Client: The target is a HicB family antitoxin from Cyanophyceae: MTNTISHRGYVGQVTIDVEDNCLYAQLINAPKVHFTCEGQTVSELVKSFSSWIDDYIAGFSEAGLDVVQPQVLAAA

The starting antibody Fv, numbered sequentially along each chain, is: VH: QVQLVQSGAEVKKPGASVKVSCKASGYTFTDYNMSWVRQAPGQGLEWMGVIDRYGATTYAQKLQGRVTMTTDTSTSTAYMELRSLRSDDTAVYYCARIRHFKFDVWGQGTTVTVSS VL: DIQMTQSPSSLSASVGDRVTITCRASEDINDFLSWYQQKPGKAPKLLIYAVSNLQTGVPSRFSGSGSGTDFTLTISSLQPEDFATYYCQQSFNRSTFGQGTKLEIK

Folding the sequences together gives this model.
């Protein structure tokens, strides 16, 4: 399946939401980190996903919390 | 020195629109996201949405279709427009700067009164 | 949306008391939990972010704890300036606030 986006090793699985007429991404390769975001286009979705990942890494590092590292997903 | 200064109080009739401004100073405006939060008289805080530093927006489901958040980076100003006003939109409206995921600096609030 | 439920809704306490306020999320918020203080007529003020981290300038008598869905704000020895309304907030996805806890002097 190639319905994914990535940023800094973090992978989001993309799903079409027909009812809300949008795309959403669910983070799939960081254990216990349950994040989703939305966008009207792939470009918007990638920006939102990437922005959240950047904020997560920076914010948790500043707070002295462990940043959950992205897992390498098995090749399909 | 970091400061968010909001526009003045507004009195509106039902069905009208309101646009509140929030002028930022003392920091690099384009490095931070901005959220809007409102508080009806005697009530708690209600998140309205966020505009990120790239201009992408996410709105509270309750307000979807009635709210628009924008920024003007040349003036370091954020805007929130709420349309089709109802009496239950009477509230104090705050802008708040987001550093990653914390709302660390708030504007002074803008009172919007919607009355018949 | 993620629901944030605070307990209690109001609390009376005396200067010097230790108080706790709890906040429960309807689903796991991955430690994206902040606490705010608000006094009448004023904007909210950030106290604690990422569950347990004090914002700059916040006195050490404030502390936060919890994980997953259950979180607690503690004030170890109340001061006169601590009587206010307190809000928890999740900022994980489509941020939401708890309904607030009003802390009053007894």
């Amino acid at each position: 399946m190639t319905n994914t986006i990535s940023h800094r090793g973090y992978v989001g699985q993309v799903t079409i939401d027909v009812e809300d007429n949008c795309l959403y991404a669910q983070l799939i390769n960081a254990p216990k980190v349950h994040f989703t975001c939305e966008g009207q286009t792939v470009s918007e979705l990638v920006k939102s996903f990437s922005s959240w990942i950047d904020d997560y890494i920076a914010g948790f590092s500043e707070a002295g919390l462990d940043v959950v590292q992205p897992q390498v997903l098995a090749a399909a | 020195q970091v400061q968010l200064v909001q526009s003045g109080a507004e009195v509106k009739k039902p069905g009208a629109s309101v646009k509140v401004s929030c002028k930022a100073s003392g920091y690099t405006f384009t490095d931070y996201n901005m959220s809007w939060v409102r508080q009806a008289p005697g009530q708690g805080l209600e998140w309205m949405g966020v505009i990120d530093r790239y201009g992408a927006t996410t709105y509270a489901q309750k307000l979807q279709g009635r709210v628009t958040m924008t920024t003007d980076t040349s003036t370091s100003t954020a805007y929130m427009e709420l349309r089709s006003l109802r009496s239950d939109d009477t509230a104090v409206y705050y802008c708040a700067r987001i550093r990653h995921f914390k709302f660390d600096v708030w504007g002074q609030g803008t009172t919007v009164t919607v009355s018949s | 949306d993620i629901q944030m439920t605070q307990s209690p809704s109001s609390l009376s306490a005396s200067v010097g008391d230790r108080v706790t306020i709890t906040c429960r999320a309807s689903e796991d918020i991955n430690d994206f939990l902040s606490w705010y203080q608000q006094k009448p007529g004023k904007a909210p003020k950030l106290l604690i972010y990422a569950v347990s981290n004090l914002q700059t300038g916040v006195p050490s008598r404030f502390s936060g704890s919890g994980s997953g869905t259950d979180f607690t704000l503690t004030i170890s020895s109340l001061q006169p300036e601590d009587f206010a309304t307190y809000y928890c907030q999740q900022s994980f996805n489509r941020s939401t606030f708890g309904q607030g806890t009003k802390l009053e002097i007894k």

Consultant: All structures and binding effects here are computed, not measured, and may be mistaken.

Client: Is binding impaired by light N to P at position 30 and F to I at 92?

Consultant: Not at all; predicted binding is greatly enhanced. Light P30 trades target V33 for F60. Light I92 gives up target H34 and F35, reaches F60, and adds a backbone hydrogen bond to W52. Compact nonpolar residues may suit this aromatic patch. This becomes the current lead.

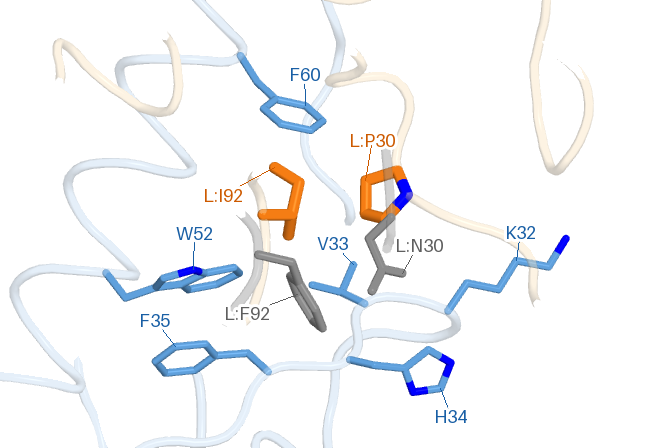
Light N to P at 30 and F to I at 92 (old gray, new orange), near target V33, W52 and F60 (blue). Only one of the repeated predictions is pictured each time, with dashes for its possible hydrogen bonds; a bond that most other predictions lack is treated as absent in the text.

Client: Do light D to Y at position 31 and F to A at 32 give better affinity than the current lead has?

Consultant: No, poorer predicted affinity. Light Y31 moves from target L65 to F60, but light A32 only grazes F60, probably too small to replace the ring that rested there.

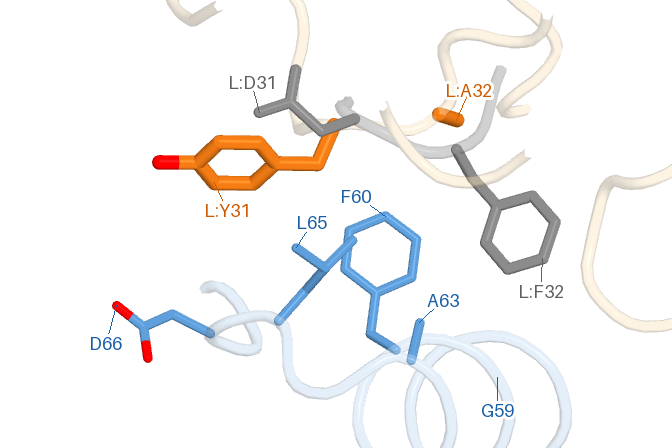
Light D to Y at 31 and F to A at 32, near target F60 and L65.

Client: Do light P to N at position 30 and N to T at 53 make a better binder?

Consultant: No, a far worse one is predicted. Light P30 lay against target F60, and light N53 hydrogen-bonded to target A63's backbone. The variant cannot be placed reliably, so the cause is unclear.

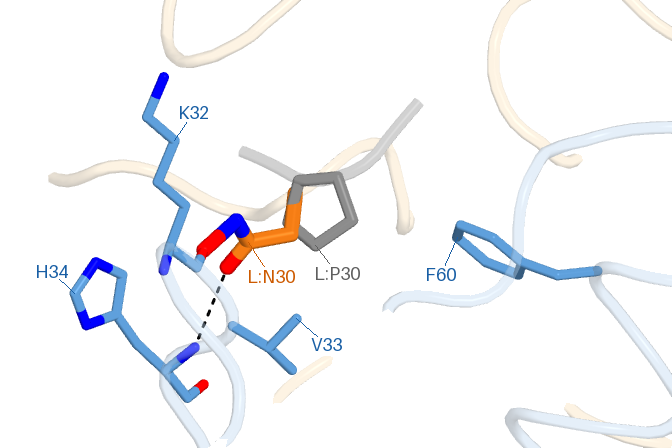
Light P to N at 30, near target V33 and F60.

Client: How would binding shift with light V to A at position 51 and I to L at 92?

Consultant: It is expected to stay about level, so the current lead stands. Light 51 makes no lasting contact either way. Leucine, similarly nonpolar, keeps touching target W52 while swapping F60 for F35.

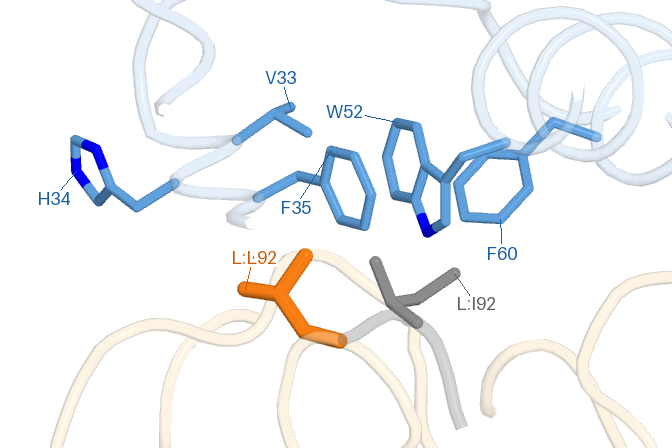
Light I to L at 92, near target F35, W52 and F60.

Client: Is binding impaired by light D to G at position 28 and R to M at 94?

Consultant: No, predicted binding is preserved, though neither mutation is kept. Light D28 only brushed target K32. Methionine forfeits the salt bridge to target E38, which seems dispensable here.

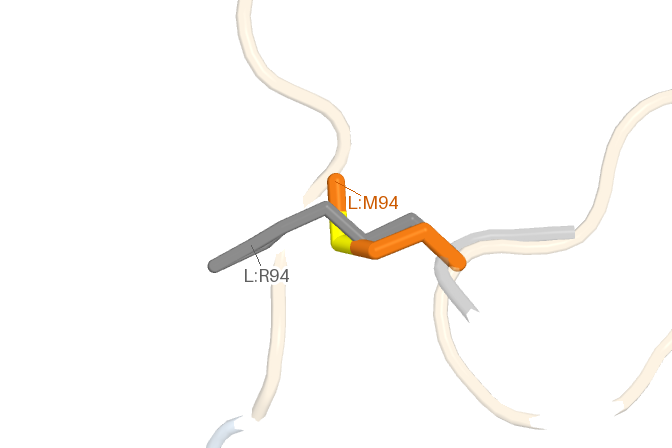
Light R to M at 94, with the old binder overlaid on the new pose.

Client: Do light D to Y at position 31 and N to S at 93 improve affinity?

Consultant: No, modelled affinity falls. Light Y31 adds contact with target F60, but the shorter light S93 loses hydrogen bonds to the target backbone at H34 and T36. Either mutation could be responsible.

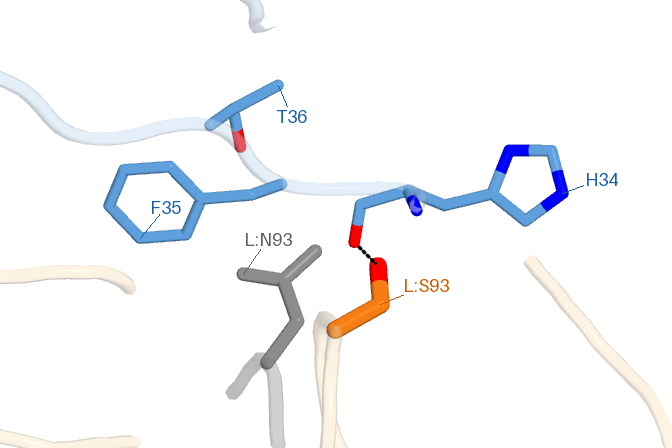
Light N to S at 93, near target H34, F35 and T36.

Client: Do heavy Y to R at position 54 and light D to W at 31 make a better binder?

Consultant: No, a worse one, as modelled. Heavy R54 leaves target S51 for K47, and light W31 leaves target L65 for F60. Every variant with an aromatic at light 31 has slipped, though always alongside another mutation.

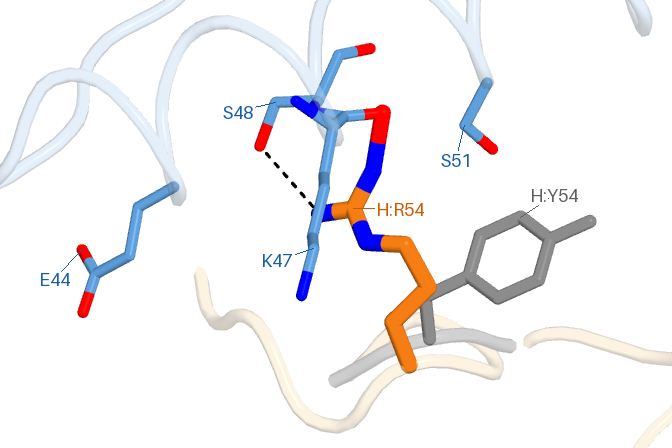
Heavy Y to R at 54, near target K47 and S51.

Client: How would binding shift with heavy Y to S at position 54 and F to W at 101?

Consultant: It is predicted to weaken sharply, with no dependable pose. Heavy Y54 touched target S51, while heavy F101 nestled among target W52, D55, Y56 and F60, where tryptophan may be too bulky.

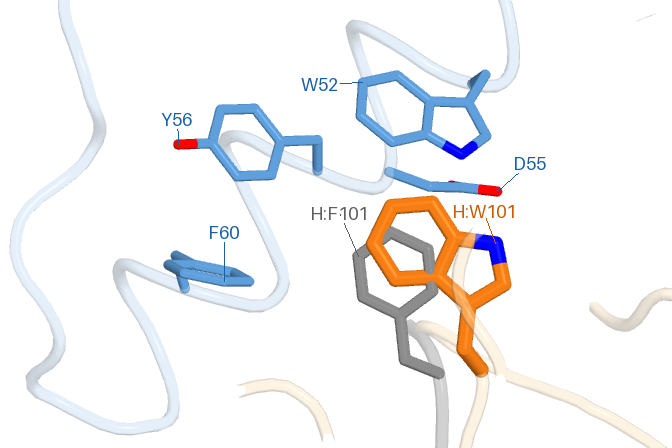
Heavy F to W at 101, near target W52, Y56 and F60.

Client: Is binding impaired by heavy Y to F at position 54 and F to S at 101?

Consultant: Yes, severely in the prediction, and the placement is uncertain. Heavy 54 loses only a hydroxyl, so the likelier cause is removing heavy F101's ring from the target's aromatic cluster.

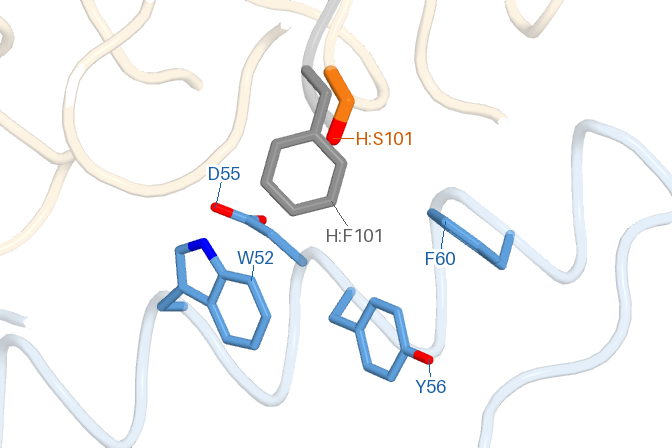
Heavy F to S at 101, overlaid on the earlier pose near target W52 and F60.

Client: Do heavy F to L at position 101 and light F to R at 32 give better affinity?

Consultant: No, far poorer computed affinity, without a trustworthy pose. Both rings touched target F60. Leucine may fill the space less well, and arginine brings charge to a nonpolar surface.

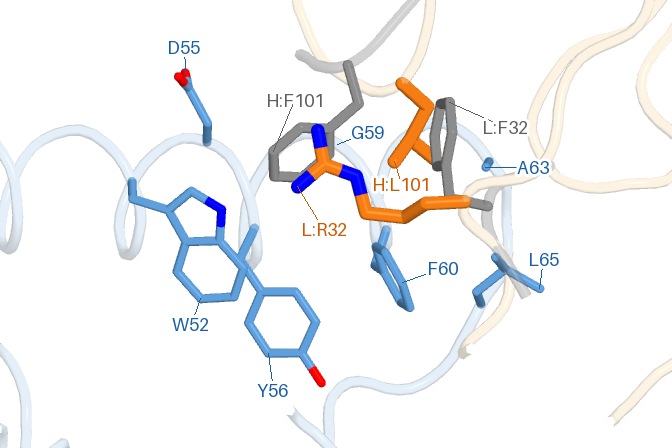
Heavy F to L at 101 and light F to R at 32, overlaid on the earlier pose near target W52 and F60.

Client: Do light N to R at position 53 and I to N at 92 make a better binder?

Consultant: No, a much worse one is expected. Light R53 retains the hydrogen bond to target A63. Light N92 bonds to target H34's backbone but abandons W52 and F60, plausibly the costly loss in this pose.

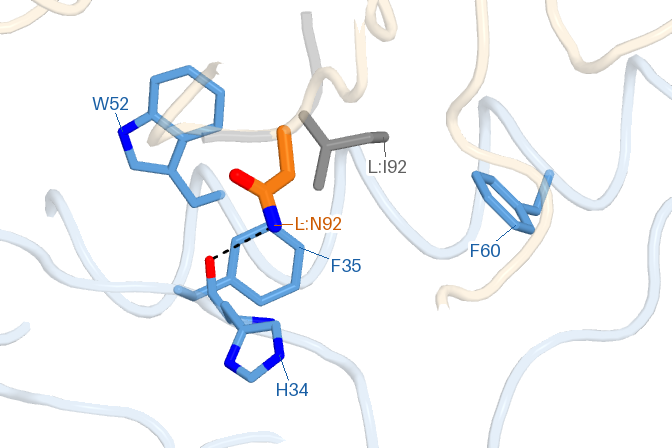
Light I to N at 92, near target H34, W52 and F60.

Client: How would binding shift with heavy F to P at position 101 and light R to K at 94?

Consultant: It would likely weaken, by prediction. Light K94 preserves the salt bridge to target E38. The pose moves, and heavy P101 keeps only target F60, again suggesting that phenylalanine matters.

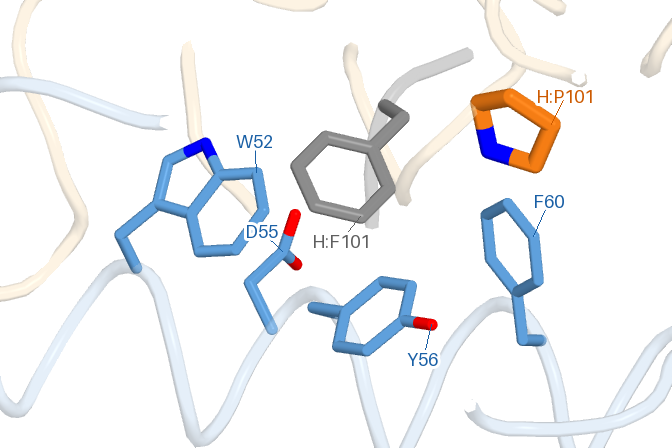
Heavy F to P at 101, near target W52, Y56 and F60.

Client: Is binding impaired by light I to S at position 92 and N to F at 93?

Consultant: No, modelled binding is enhanced. The binder repositions: light S92 leaves target W52 and F60 to touch F35 and hydrogen-bond with T36, backbone to backbone. Light F93 exchanges hydrogen bonds for packing against target Y24 and T36. A small residue beside a ring may fit these strands. Both mutations join the current lead.

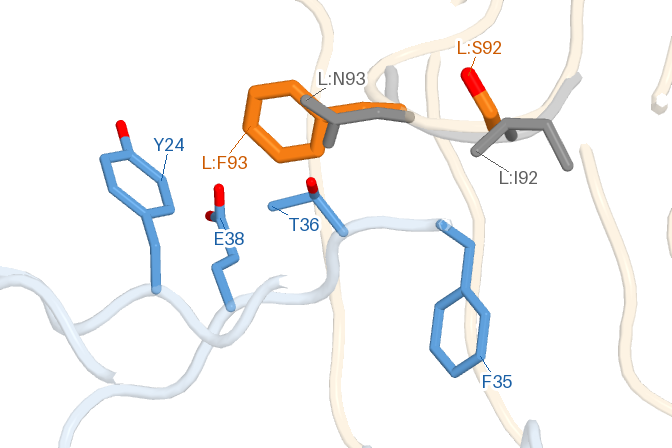
Light I to S at 92 and N to F at 93, near target Y24 and T36, with the old binder overlaid on the new pose.

Client: Do light I to V at position 29 and P to G at 30 improve on the current lead's affinity?

Consultant: No, predicted affinity drops. Light 29 skims target H34 either way. Light P30 rested against target K32, V33 and H34; glycine hardly reaches them and may loosen the binder's loop.

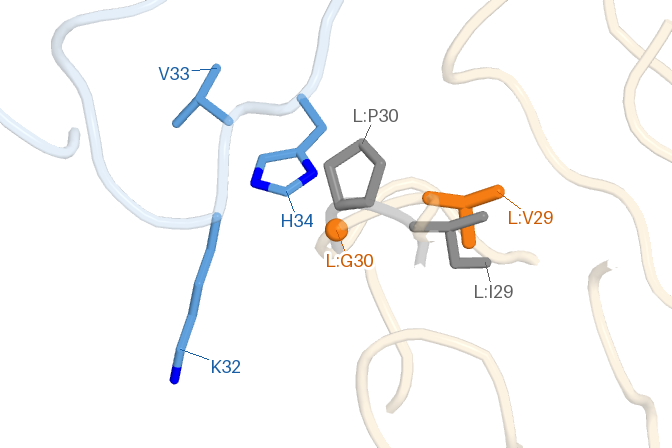
Light I to V at 29 and P to G at 30, near target K32, V33 and H34.

Client: Do heavy R to S at position 99 and light F to L at 93 make a better binder?

Consultant: No, a far worse one, as computed. Heavy S99 loses the salt bridges to target D55 and E62, probably a serious cost. The pose also changes, with light L93 leaving target Y24 and T36 for F35 and C37.

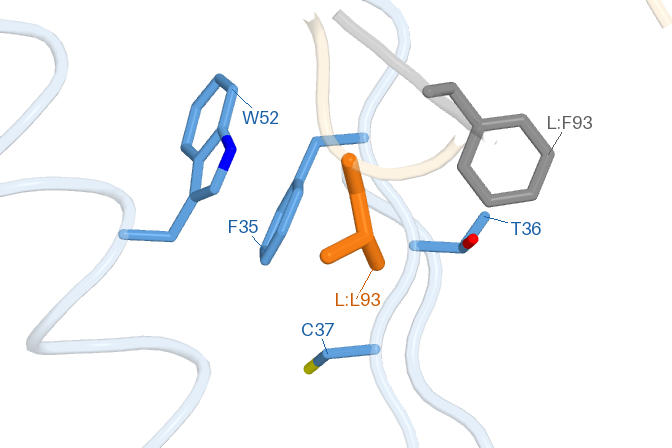
Light F to L at 93, near target F35 and C37, with the old binder overlaid on the new pose.

Client: How would binding shift with heavy N to S at position 33 and light I to V at 29?

Consultant: It is predicted to strengthen, and both mutations enter the current lead. Heavy S33 trades packing against target W52 for a hydrogen bond to D55. That may help, though light V29, without stable contact, could act indirectly.

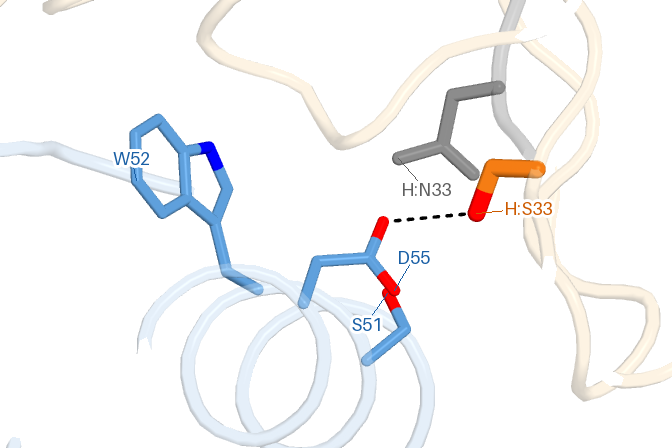
Heavy N to S at 33, near target W52 and D55.

Client: Is binding impaired by light Y to N at position 49 and S to E at 92?

Consultant: Yes, predicted binding is greatly impaired. Light 49, in the framework, loses target L65. The larger, charged light E92 engages target V33 and H34 but drops the T36 backbone bond as the pose moves.

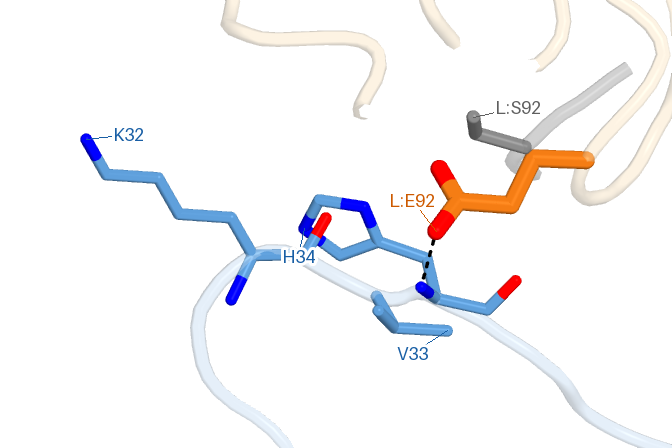
Light S to E at 92, near target V33 and H34, with the old binder overlaid on the new pose.

Client: Do heavy A to G at position 56 and light N to T at 53 give better affinity?

Consultant: No, much poorer modelled affinity. Lacking a methyl group, heavy G56 loses target K47, while light T53 still touches target L65. These contacts do not explain so large a fall.

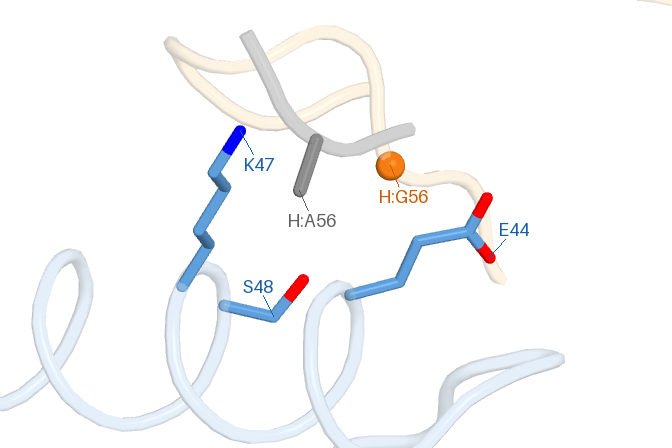
Heavy A to G at 56, near target K47 and S48.

Client: Which design is best overall?

Consultant: The one carrying heavy S33 and light V29, P30, S92 and F93, predicted to bind far better than the start: VH: QVQLVQSGAEVKKPGASVKVSCKASGYTFTDYSMSWVRQAPGQGLEWMGVIDRYGATTYAQKLQGRVTMTTDTSTSTAYMELRSLRSDDTAVYYCARIRHFKFDVWGQGTTVTVSS VL: DIQMTQSPSSLSASVGDRVTITCRASEDVPDFLSWYQQKPGKAPKLLIYAVSNLQTGVPSRFSGSGSGTDFTLTISSLQPEDFATYYCQQSSFRSTFGQGTKLEIK

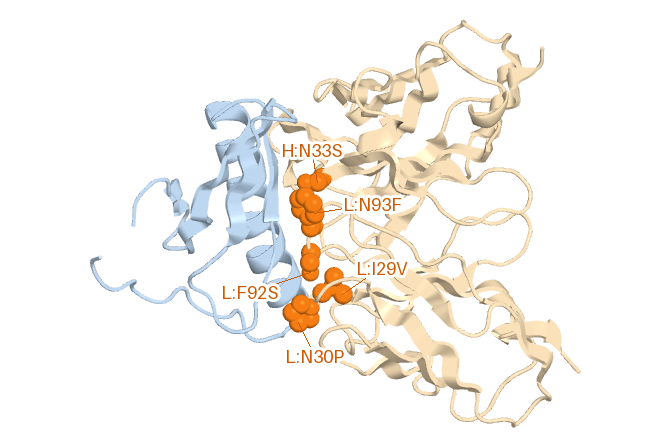
The final complex, target pale blue and binder pale orange, with mutated side chains as orange spheres.

Client: What does this target want from a binder?

Consultant: The predictions favor phenylalanines at heavy 101 and light 32 against target W52, Y56 and F60. They favor polar partners for the target's acidic helix: heavy R99 for D55 and E62, heavy R53 and S33 for D55, and heavy Y54 for D54. They also favor rigid light P30 against target H34, small light S92 along target T36's backbone, and aromatic light F93 on target Y24.

They disfavor replacing heavy F101 or R99, aromatics at light 31, threonine at light 53, and asparagine or glutamate at light 92. Because the mutations come in pairs, each individual preference remains an inference.